Client: The target is a DUF3168 domain-containing protein from Comamonas.

Target sequence: MNPNLIDAALESHLLTLPGAPSIAWEDVAFTPTVGQAYLQVNQLRNTPIDHAESLDVREDRGILQVTVVHPAGSGKVAALDLAHKVAQHFALGTRLEFAGGAVTVYHSPDIGTAYPDEGWLRIPVSIRWTTA

Starting minibinder: GLTLKEAFLKKHYFVVAFVLENGNIVVFGYLIENGELRLIYEAAKGVSEETIEEAKRLAKEVFEEARRN

Predicted starting complex, target first:
């Protein structure tokens, strides 16, 4: 499947999240606002899966990584609440249908360990998707 | 009215979101083929068809502005 279709669909769906903060997209200029949380987006693409029972069916897979980036120094409750909202927005079984195909979230999103980074607290949310 | 919330232009696709006065959001995902937009994804829950068509016209203007820069 055309990777641009997959990326456009996933990123468009992220933009439908109610109350979403600013988003730092890959290869797009972004300046964080001091004291305000934002989301960092990365598209991580896995090797396609060829199914042994049907050699003409190819499954593309990858991870939409949405990292919550929150001002450090106030604990992690607010950052974890935002990470939870992102995870729920891409809950297991979420199916994005678009012209030219569909993508499905086939695993509950993984909310990773919070870690500090230069005045920010970062929490990665990994959303595993497939085209099957 | 419609207020531009977010737009970004990449080599092969364009994504744009508008917010309405009532807080509802319209999001379009476009593929770019031969310099033209092809709508592939639309999310417009709670938004009238007239407003969706207005938002599509504005989306095209935002796209043209973005690629001139």
């Amino acid at each position: 499947m055309n990777p641009n279709l997959i990326d456009a669909a996933l990123e468009s769906h992220l933009l439908t999240l109610p109350g979403a903060p600013s988003i730092a997209w890959e290869d797009v200029a972004f300046t964080p606002t001091v004291g305000q949380a934002y989301l960092q987006v990365n598209q991580l693409r896995n090797t396609p899966i060829d199914h042994a029972e049907s050699l003409d069916v190819r499954e593309d897979r990858g991870i939409l990584q949405v990292t919550v980036v929150h001002p450090a120094g106030s604990g992690k409750v607010a950052a974890l609440d935002l990470a939870h909202k992102v995870a729920q927005h891409f809950a297991l079984g979420t199916r994005l249908e678009f012209a030219g195909g569909a993508v499905t979230v086939y695993h509950s999103p993984d909310i990773g360990t919070a870690y500090p980074d230069e005045g920010w607290l970062r929490i990665p949310v990994s959303i595993r998707w497939t085209t099957a | 009215g419609l207020t531009l919330k977010e737009a970004f232009l990449k080599k092969h696709y364009f994504v744009v979101a508008f917010v309405l006065e009532n807080g509802n959001i319209v999001v379009f995902g476009y593929l770019i083929e031969n310099g033209e937009l092809r709508l592939i994804y639309e999310a417009a829950k709670g938004v009238s068809e007239e407003t969706i068509e207005e938002a599509k016209r504005l989306a095209k203007e935002v796209f043209e502005e973005a690629r001139r820069n």

Consultant: All structures and binding outcomes here are computed predictions, not measurements.

Client: Would the binder swap p.Tyr41Ala be expected to raise or lower binding?

Consultant: Lower it, most likely, so the starting sequence remains the working design. Binder Tyr41, on strand 4, rests against target Ser12. With alanine, no reliable bound arrangement emerges, perhaps because a methyl group cannot fill the ring's space.

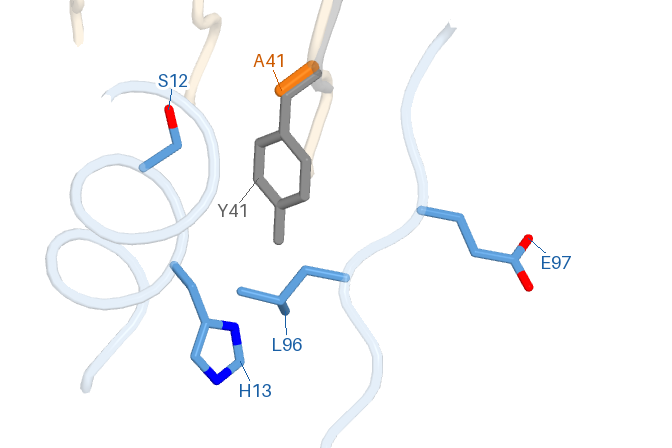
The p.Tyr41Ala swap, with the old side chain gray, the new one orange, and target Ser12, His13, Leu96 and Glu97 blue. These views use one predicted model apiece and draw its polar contacts as dashes; the text follows the consensus of the predictions, so the two can differ.

Client: If the p.Val27Gln variant were made, would it lose grip on the target?

Consultant: Yes, its predicted grip would loosen sharply. Binder Val27, on strand 3, nestles against Ser12, Leu15 and Thr16 of a target helix. Glutamine leaves the binder's placement uncertain; it is probably too long and polar for that spot.

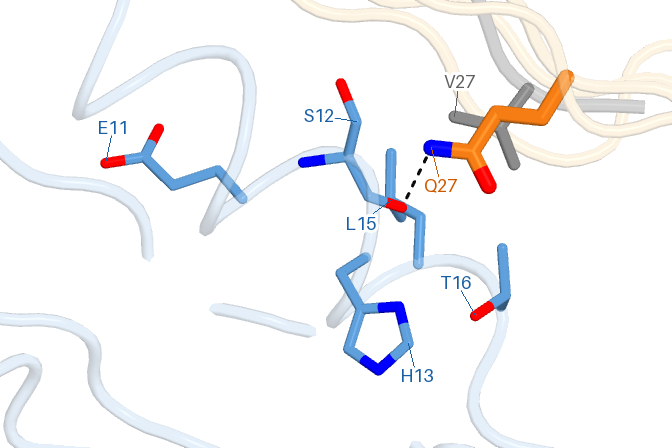
The p.Val27Gln swap beside target Ser12, Leu15 and Thr16.

Client: How does p.Gly29Ala stack up against the working design?

Consultant: Ahead on predicted binding, so it is carried forward. Binder Gly29, on strand 3, only grazes target Ser12, whereas alanine sits against target Ala8. The added methyl plausibly fills a small gap, although binder Tyr13 stops packing against target Glu11.

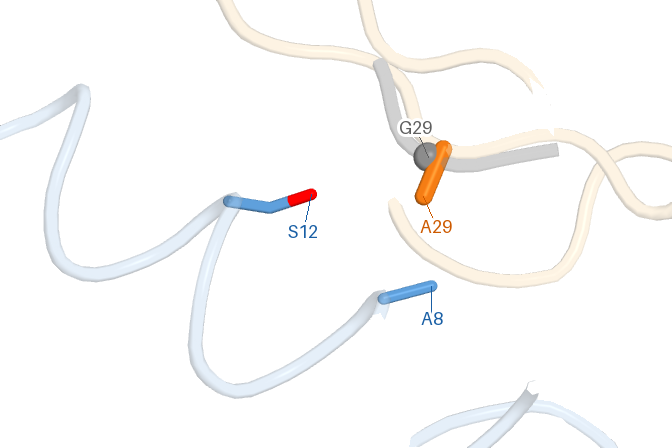
The p.Gly29Ala swap beside target Ala8 and Ser12.

Client: Should p.Phe8Lys raise or lower binding?

Consultant: Lower it, the predictions say. Binder Phe8, on strand 1, contacts target Glu11, Trp25 and Val28. Lysine keeps Trp25 and forms a salt bridge to Glu11, but gives up Val28. Binder Lys10 also loses its own bridge to Glu11, and binder Ala29 its contact with target Ala8. The trial seems to trade one bridge for another while sacrificing packing.

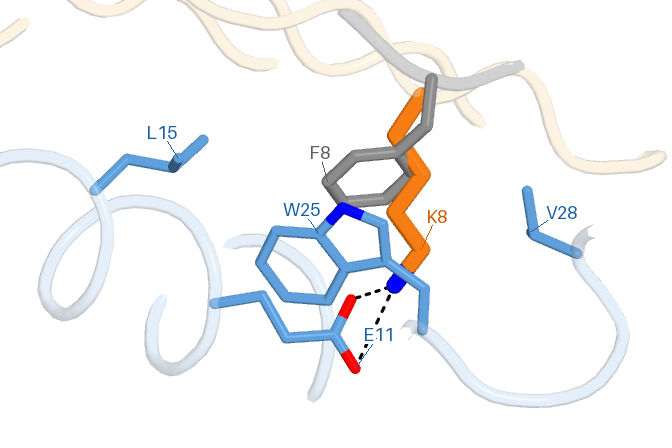
The p.Phe8Lys swap near target Glu11, Trp25 and Val28.

Client: Would p.His12Lys cost the binder grip?

Consultant: Yes, the modelled grip loosens. Both histidine and lysine in this binder loop lie against target Asn4, so the contacts do not explain the loss.

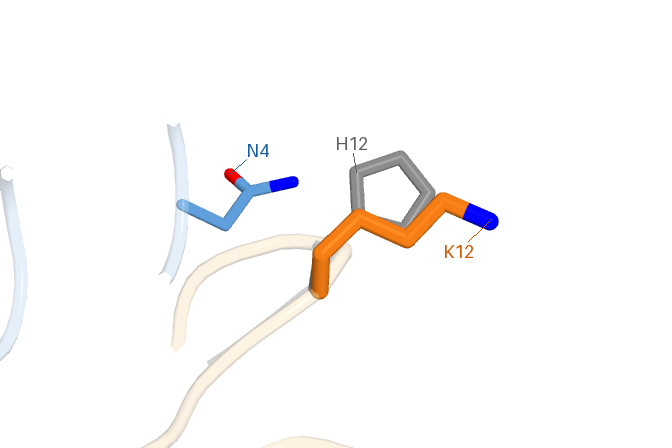
The p.His12Lys swap next to target Asn4.

Client: How does p.Phe8Gln compare with the working design?

Consultant: Far behind on predicted binding. The binder ring that meets target Glu11, Trp25 and Val28 is gone, and no dependable complex is found. Together with the lysine trial, this suggests that a flexible polar chain cannot replace an aromatic face here.

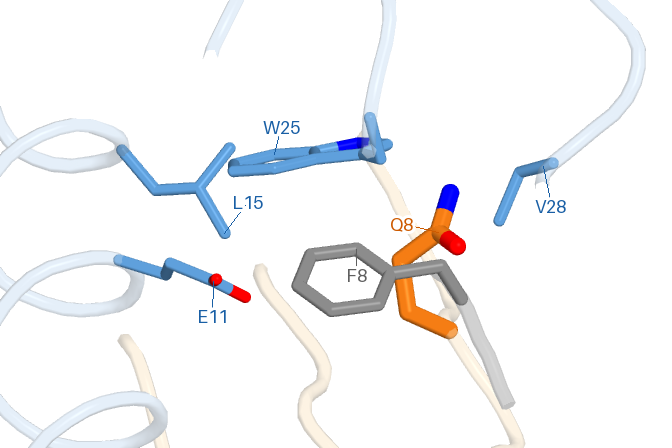
The p.Phe8Gln swap near target Glu11, Trp25 and Val28.

Client: Would you expect p.Tyr13Gln to raise or lower binding?

Consultant: A large drop is predicted. Binder Tyr13, on strand 2, lies across target Asn4, Asp7 and Ala8 and hydrogen-bonds to target Glu11. With glutamine, the docking is unresolved. Glutamine can hydrogen-bond too, but presumably cannot cover the helix as the ring does.

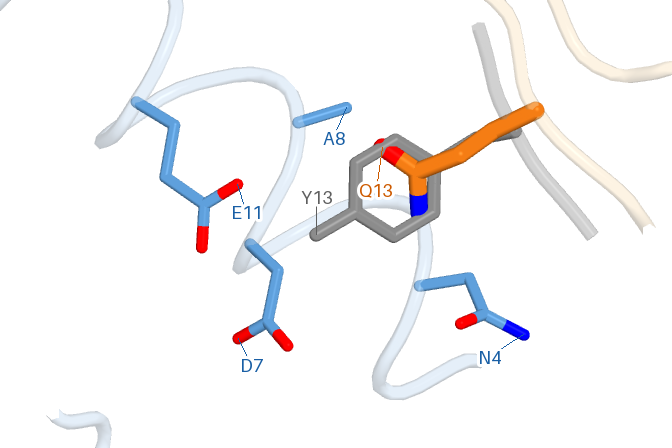
The p.Tyr13Gln swap with target Asn4, Asp7, Ala8 and Glu11.

Client: Would a p.Ile40Leu variant lose its hold?

Consultant: Yes, its computed hold weakens greatly. Binder Ile40, on strand 4, touches target Leu5 and Ala99 and makes a backbone-to-backbone hydrogen bond with Ala99. Leucine yields no trustworthy placement despite its equal size. Isoleucine branches at the beta carbon, which favors an extended strand, and losing that shape may be the problem.

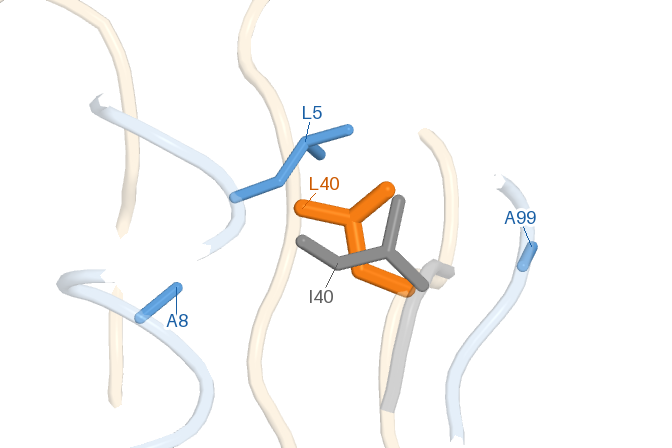
The p.Ile40Leu swap beside target Leu5, Ala8 and Ala99.

Client: Where does p.Phe8Tyr stand against the working design?

Consultant: Ahead on predicted binding, and it joins Ala29 in the working design. The ring still meets target Trp25 and Val28, while packing against target Glu11 becomes a hydrogen bond. Tyrosine's hydroxyl appears to offer that carboxylate a partner without sacrificing the aromatic face. Binder Val15 does lose contact with target Ser12.

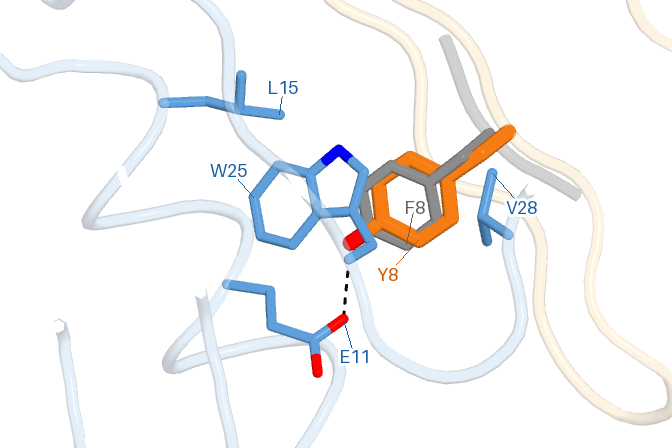
The p.Phe8Tyr swap near target Glu11, Trp25 and Val28.

Client: Is p.Glu6Lys likely to raise or lower binding?

Consultant: Lower it steeply, by prediction. Binder Glu6, on strand 1, leans on target Leu15 and hydrogen-bonds to target Trp25. With lysine, the binder cannot be placed with any certainty. Glutamate can accept a hydrogen bond from tryptophan's ring NH and lysine's charged amine cannot, which may explain the drop.

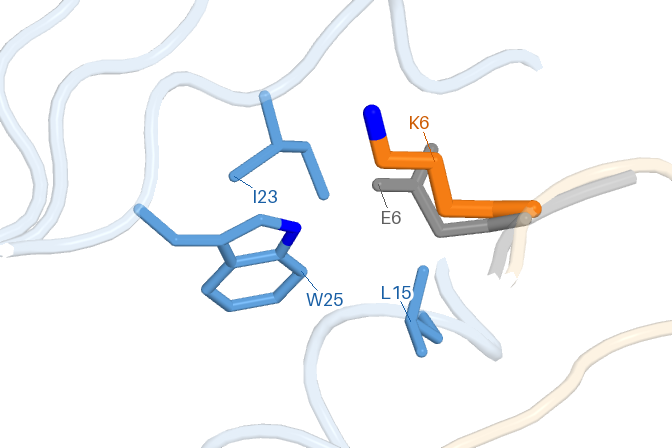
The p.Glu6Lys swap with target Leu15, Ile23 and Trp25.

Client: If p.Ile40Thr were made, would the binder lose grip?

Consultant: No, its predicted grip would tighten greatly, and the working design takes on Thr40. Threonine keeps isoleucine's contacts with target Leu5 and Ala99, including the backbone hydrogen bond. The gains lie elsewhere: binder Lys10 meets target Val28, binder Tyr13 regains packing against target Glu11, and binder Tyr41 reaches target Glu97. Unlike leucine, threonine retains beta branching, and its smaller size may let the whole sheet settle better.

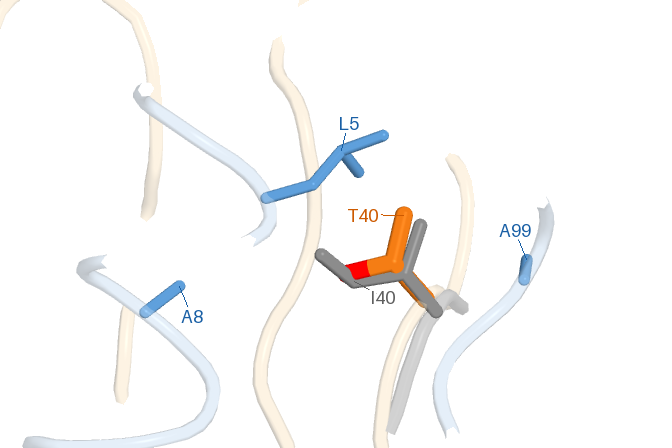
The p.Ile40Thr swap beside target Leu5, Ala8 and Ala99.

Client: How does p.Ile25Lys measure up?

Consultant: Roughly level on predicted binding, so it is not adopted. Binder Ile25, on strand 3, touches target Thr16; lysine instead hydrogen-bonds to the backbone of target Leu15 and Leu17. Meanwhile, binder Glu6, Lys10 and Ala17 lose packing against target Trp25, Val28 and Leu15, respectively. The gains and losses may simply cancel.

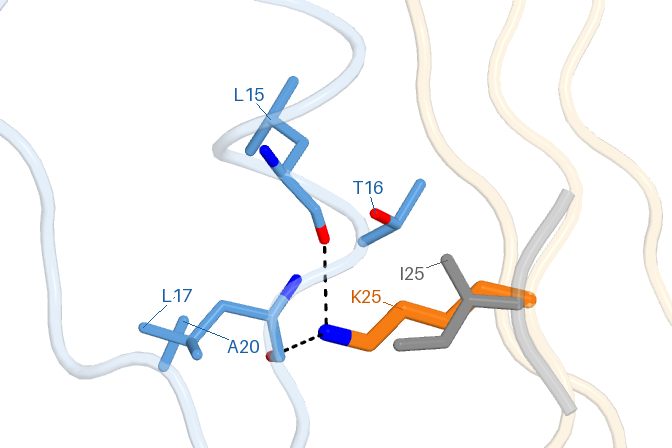
The p.Ile25Lys swap near target Leu15, Thr16 and Leu17.

Client: Would p.Phe28Leu be expected to raise or lower binding?

Consultant: Neither; predicted binding is about unchanged, and Phe28 stays. This residue on binder strand 3 merely brushes target Ser12, and leucine makes no consistent target contact. Binder Ala17 and Thr40 lose packing against target Leu15 and Ala99, respectively, at little apparent cost.

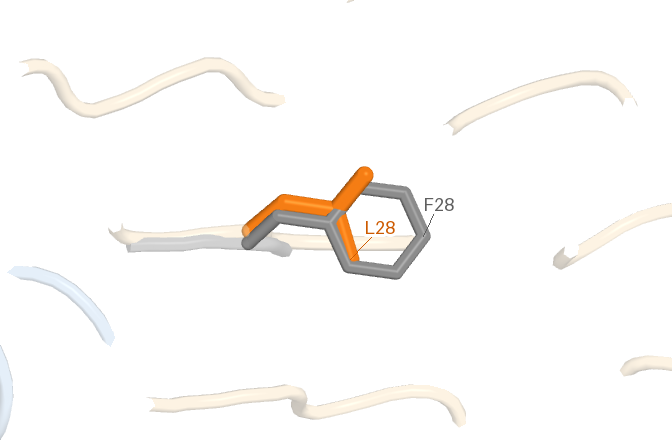
The p.Phe28Leu swap, with no target residue close enough to draw.

Client: Would p.Glu6Ile loosen the binder's grip?

Consultant: Yes, severely, in the predictions. Binder Glu6 now rests against target Leu15 and Trp25 while hydrogen-bonding to the latter, and isoleucine gives no convincing complex. Since both a hydrophobic and a positive replacement fare poorly, the hydrogen-bond acceptor probably matters.

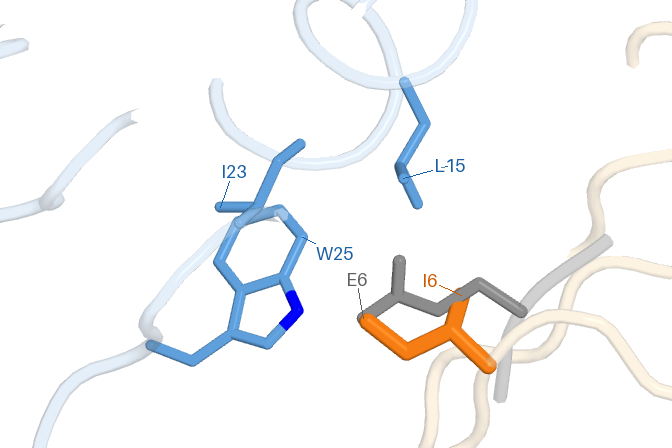
The p.Glu6Ile swap with target Leu15, Ile23 and Trp25.

Client: How does p.Ala29Leu stack up against the working design?

Consultant: Far behind on computed binding. Binder Ala29 fits against target Ala8, but with leucine the bound position is in doubt. A gap that suits a methyl group is probably too tight for a branched chain.

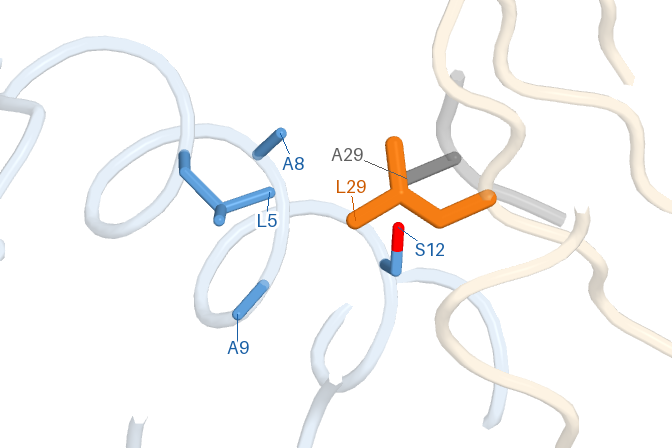
The p.Ala29Leu swap beside target Leu5, Ala8, Ala9 and Ser12.

Client: Should p.Ala17Arg raise or lower binding?

Consultant: It is expected to lower it greatly. Binder Ala17, on strand 2, touches target Leu15. Arginine keeps that contact and adds a hydrogen bond to the Leu15 backbone, while binder Tyr41 loses target Leu96. These changes hardly explain so large a drop, though accommodating a bulky charged group may be costly.

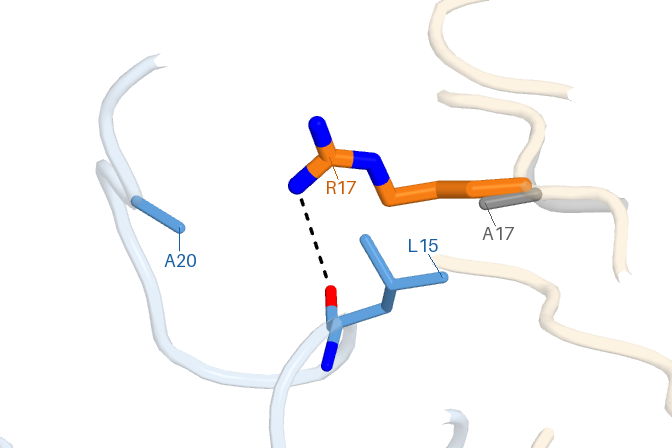
The p.Ala17Arg swap near target Leu15 and Ala20.

Client: Would a p.Ala29Arg variant lose grip?

Consultant: Yes, its modelled grip loosens sharply. Arginine replaces the binder methyl that sits against target Ala8, and no reliable docking remains. As with leucine, crowding is the likely cause.

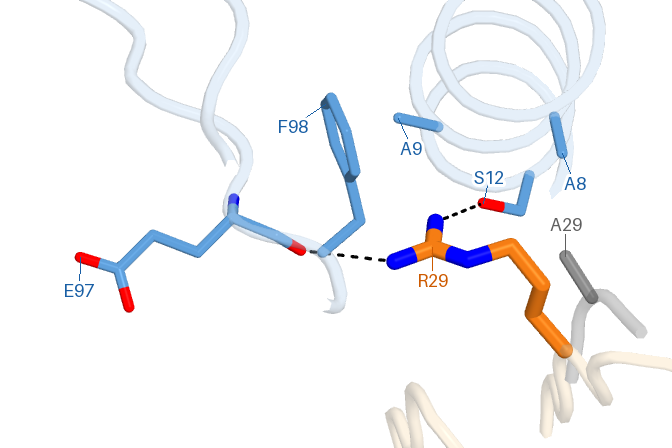
The p.Ala29Arg swap with target Ala8, Ala9, Ser12, Glu97 and Phe98.

Client: Which design is best overall?

Consultant: The one combining p.Phe8Tyr, p.Gly29Ala and p.Ile40Thr. It is predicted to bind far better than the start, with a confidently modelled interface.

Final sequence: GLTLKEAYLKKHYFVVAFVLENGNIVVFAYLIENGELRLTYEAAKGVSEETIEEAKRLAKEVFEEARRN

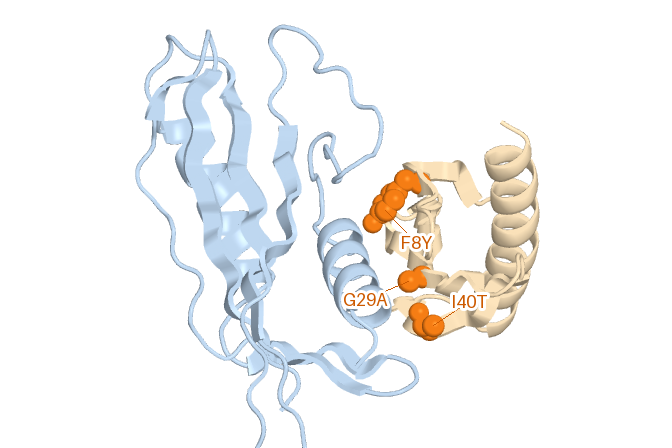
The final complex, with the target pale blue, the binder pale orange and the side chains that differ from the start as orange spheres.

Client: What does this target want from a binder?

Consultant: The predictions favor a sheet laid across the target helix from Asn4 to Thr16. Aromatic binder residues appear to carry much of the interface: Tyr8 against target Trp25 and Val28, Tyr13 along the helix, both hydrogen-bonding to target Glu11, and Tyr41 spanning the helix and the target strand from Leu96 to Phe98.

Between them, the predictions favor compact binder side chains: Ala17, Val27 and Ala29, where alanine beats both glycine and larger residues. At the edges, they prefer binder Glu6 as a hydrogen-bond partner for target Trp25, histidine over lysine at binder position 12, and a beta-branched residue at binder position 40, best of all threonine, beside target Ala99. Binder positions 25 and 28 tolerate the swaps tried.

They disfavor removing the interface rings, replacing binder Glu6, placing leucine at position 40, or adding bulk at positions 17, 27 and 29. A new salt bridge or hydrogen bond does not ensure better predicted binding, particularly when packing is lost elsewhere.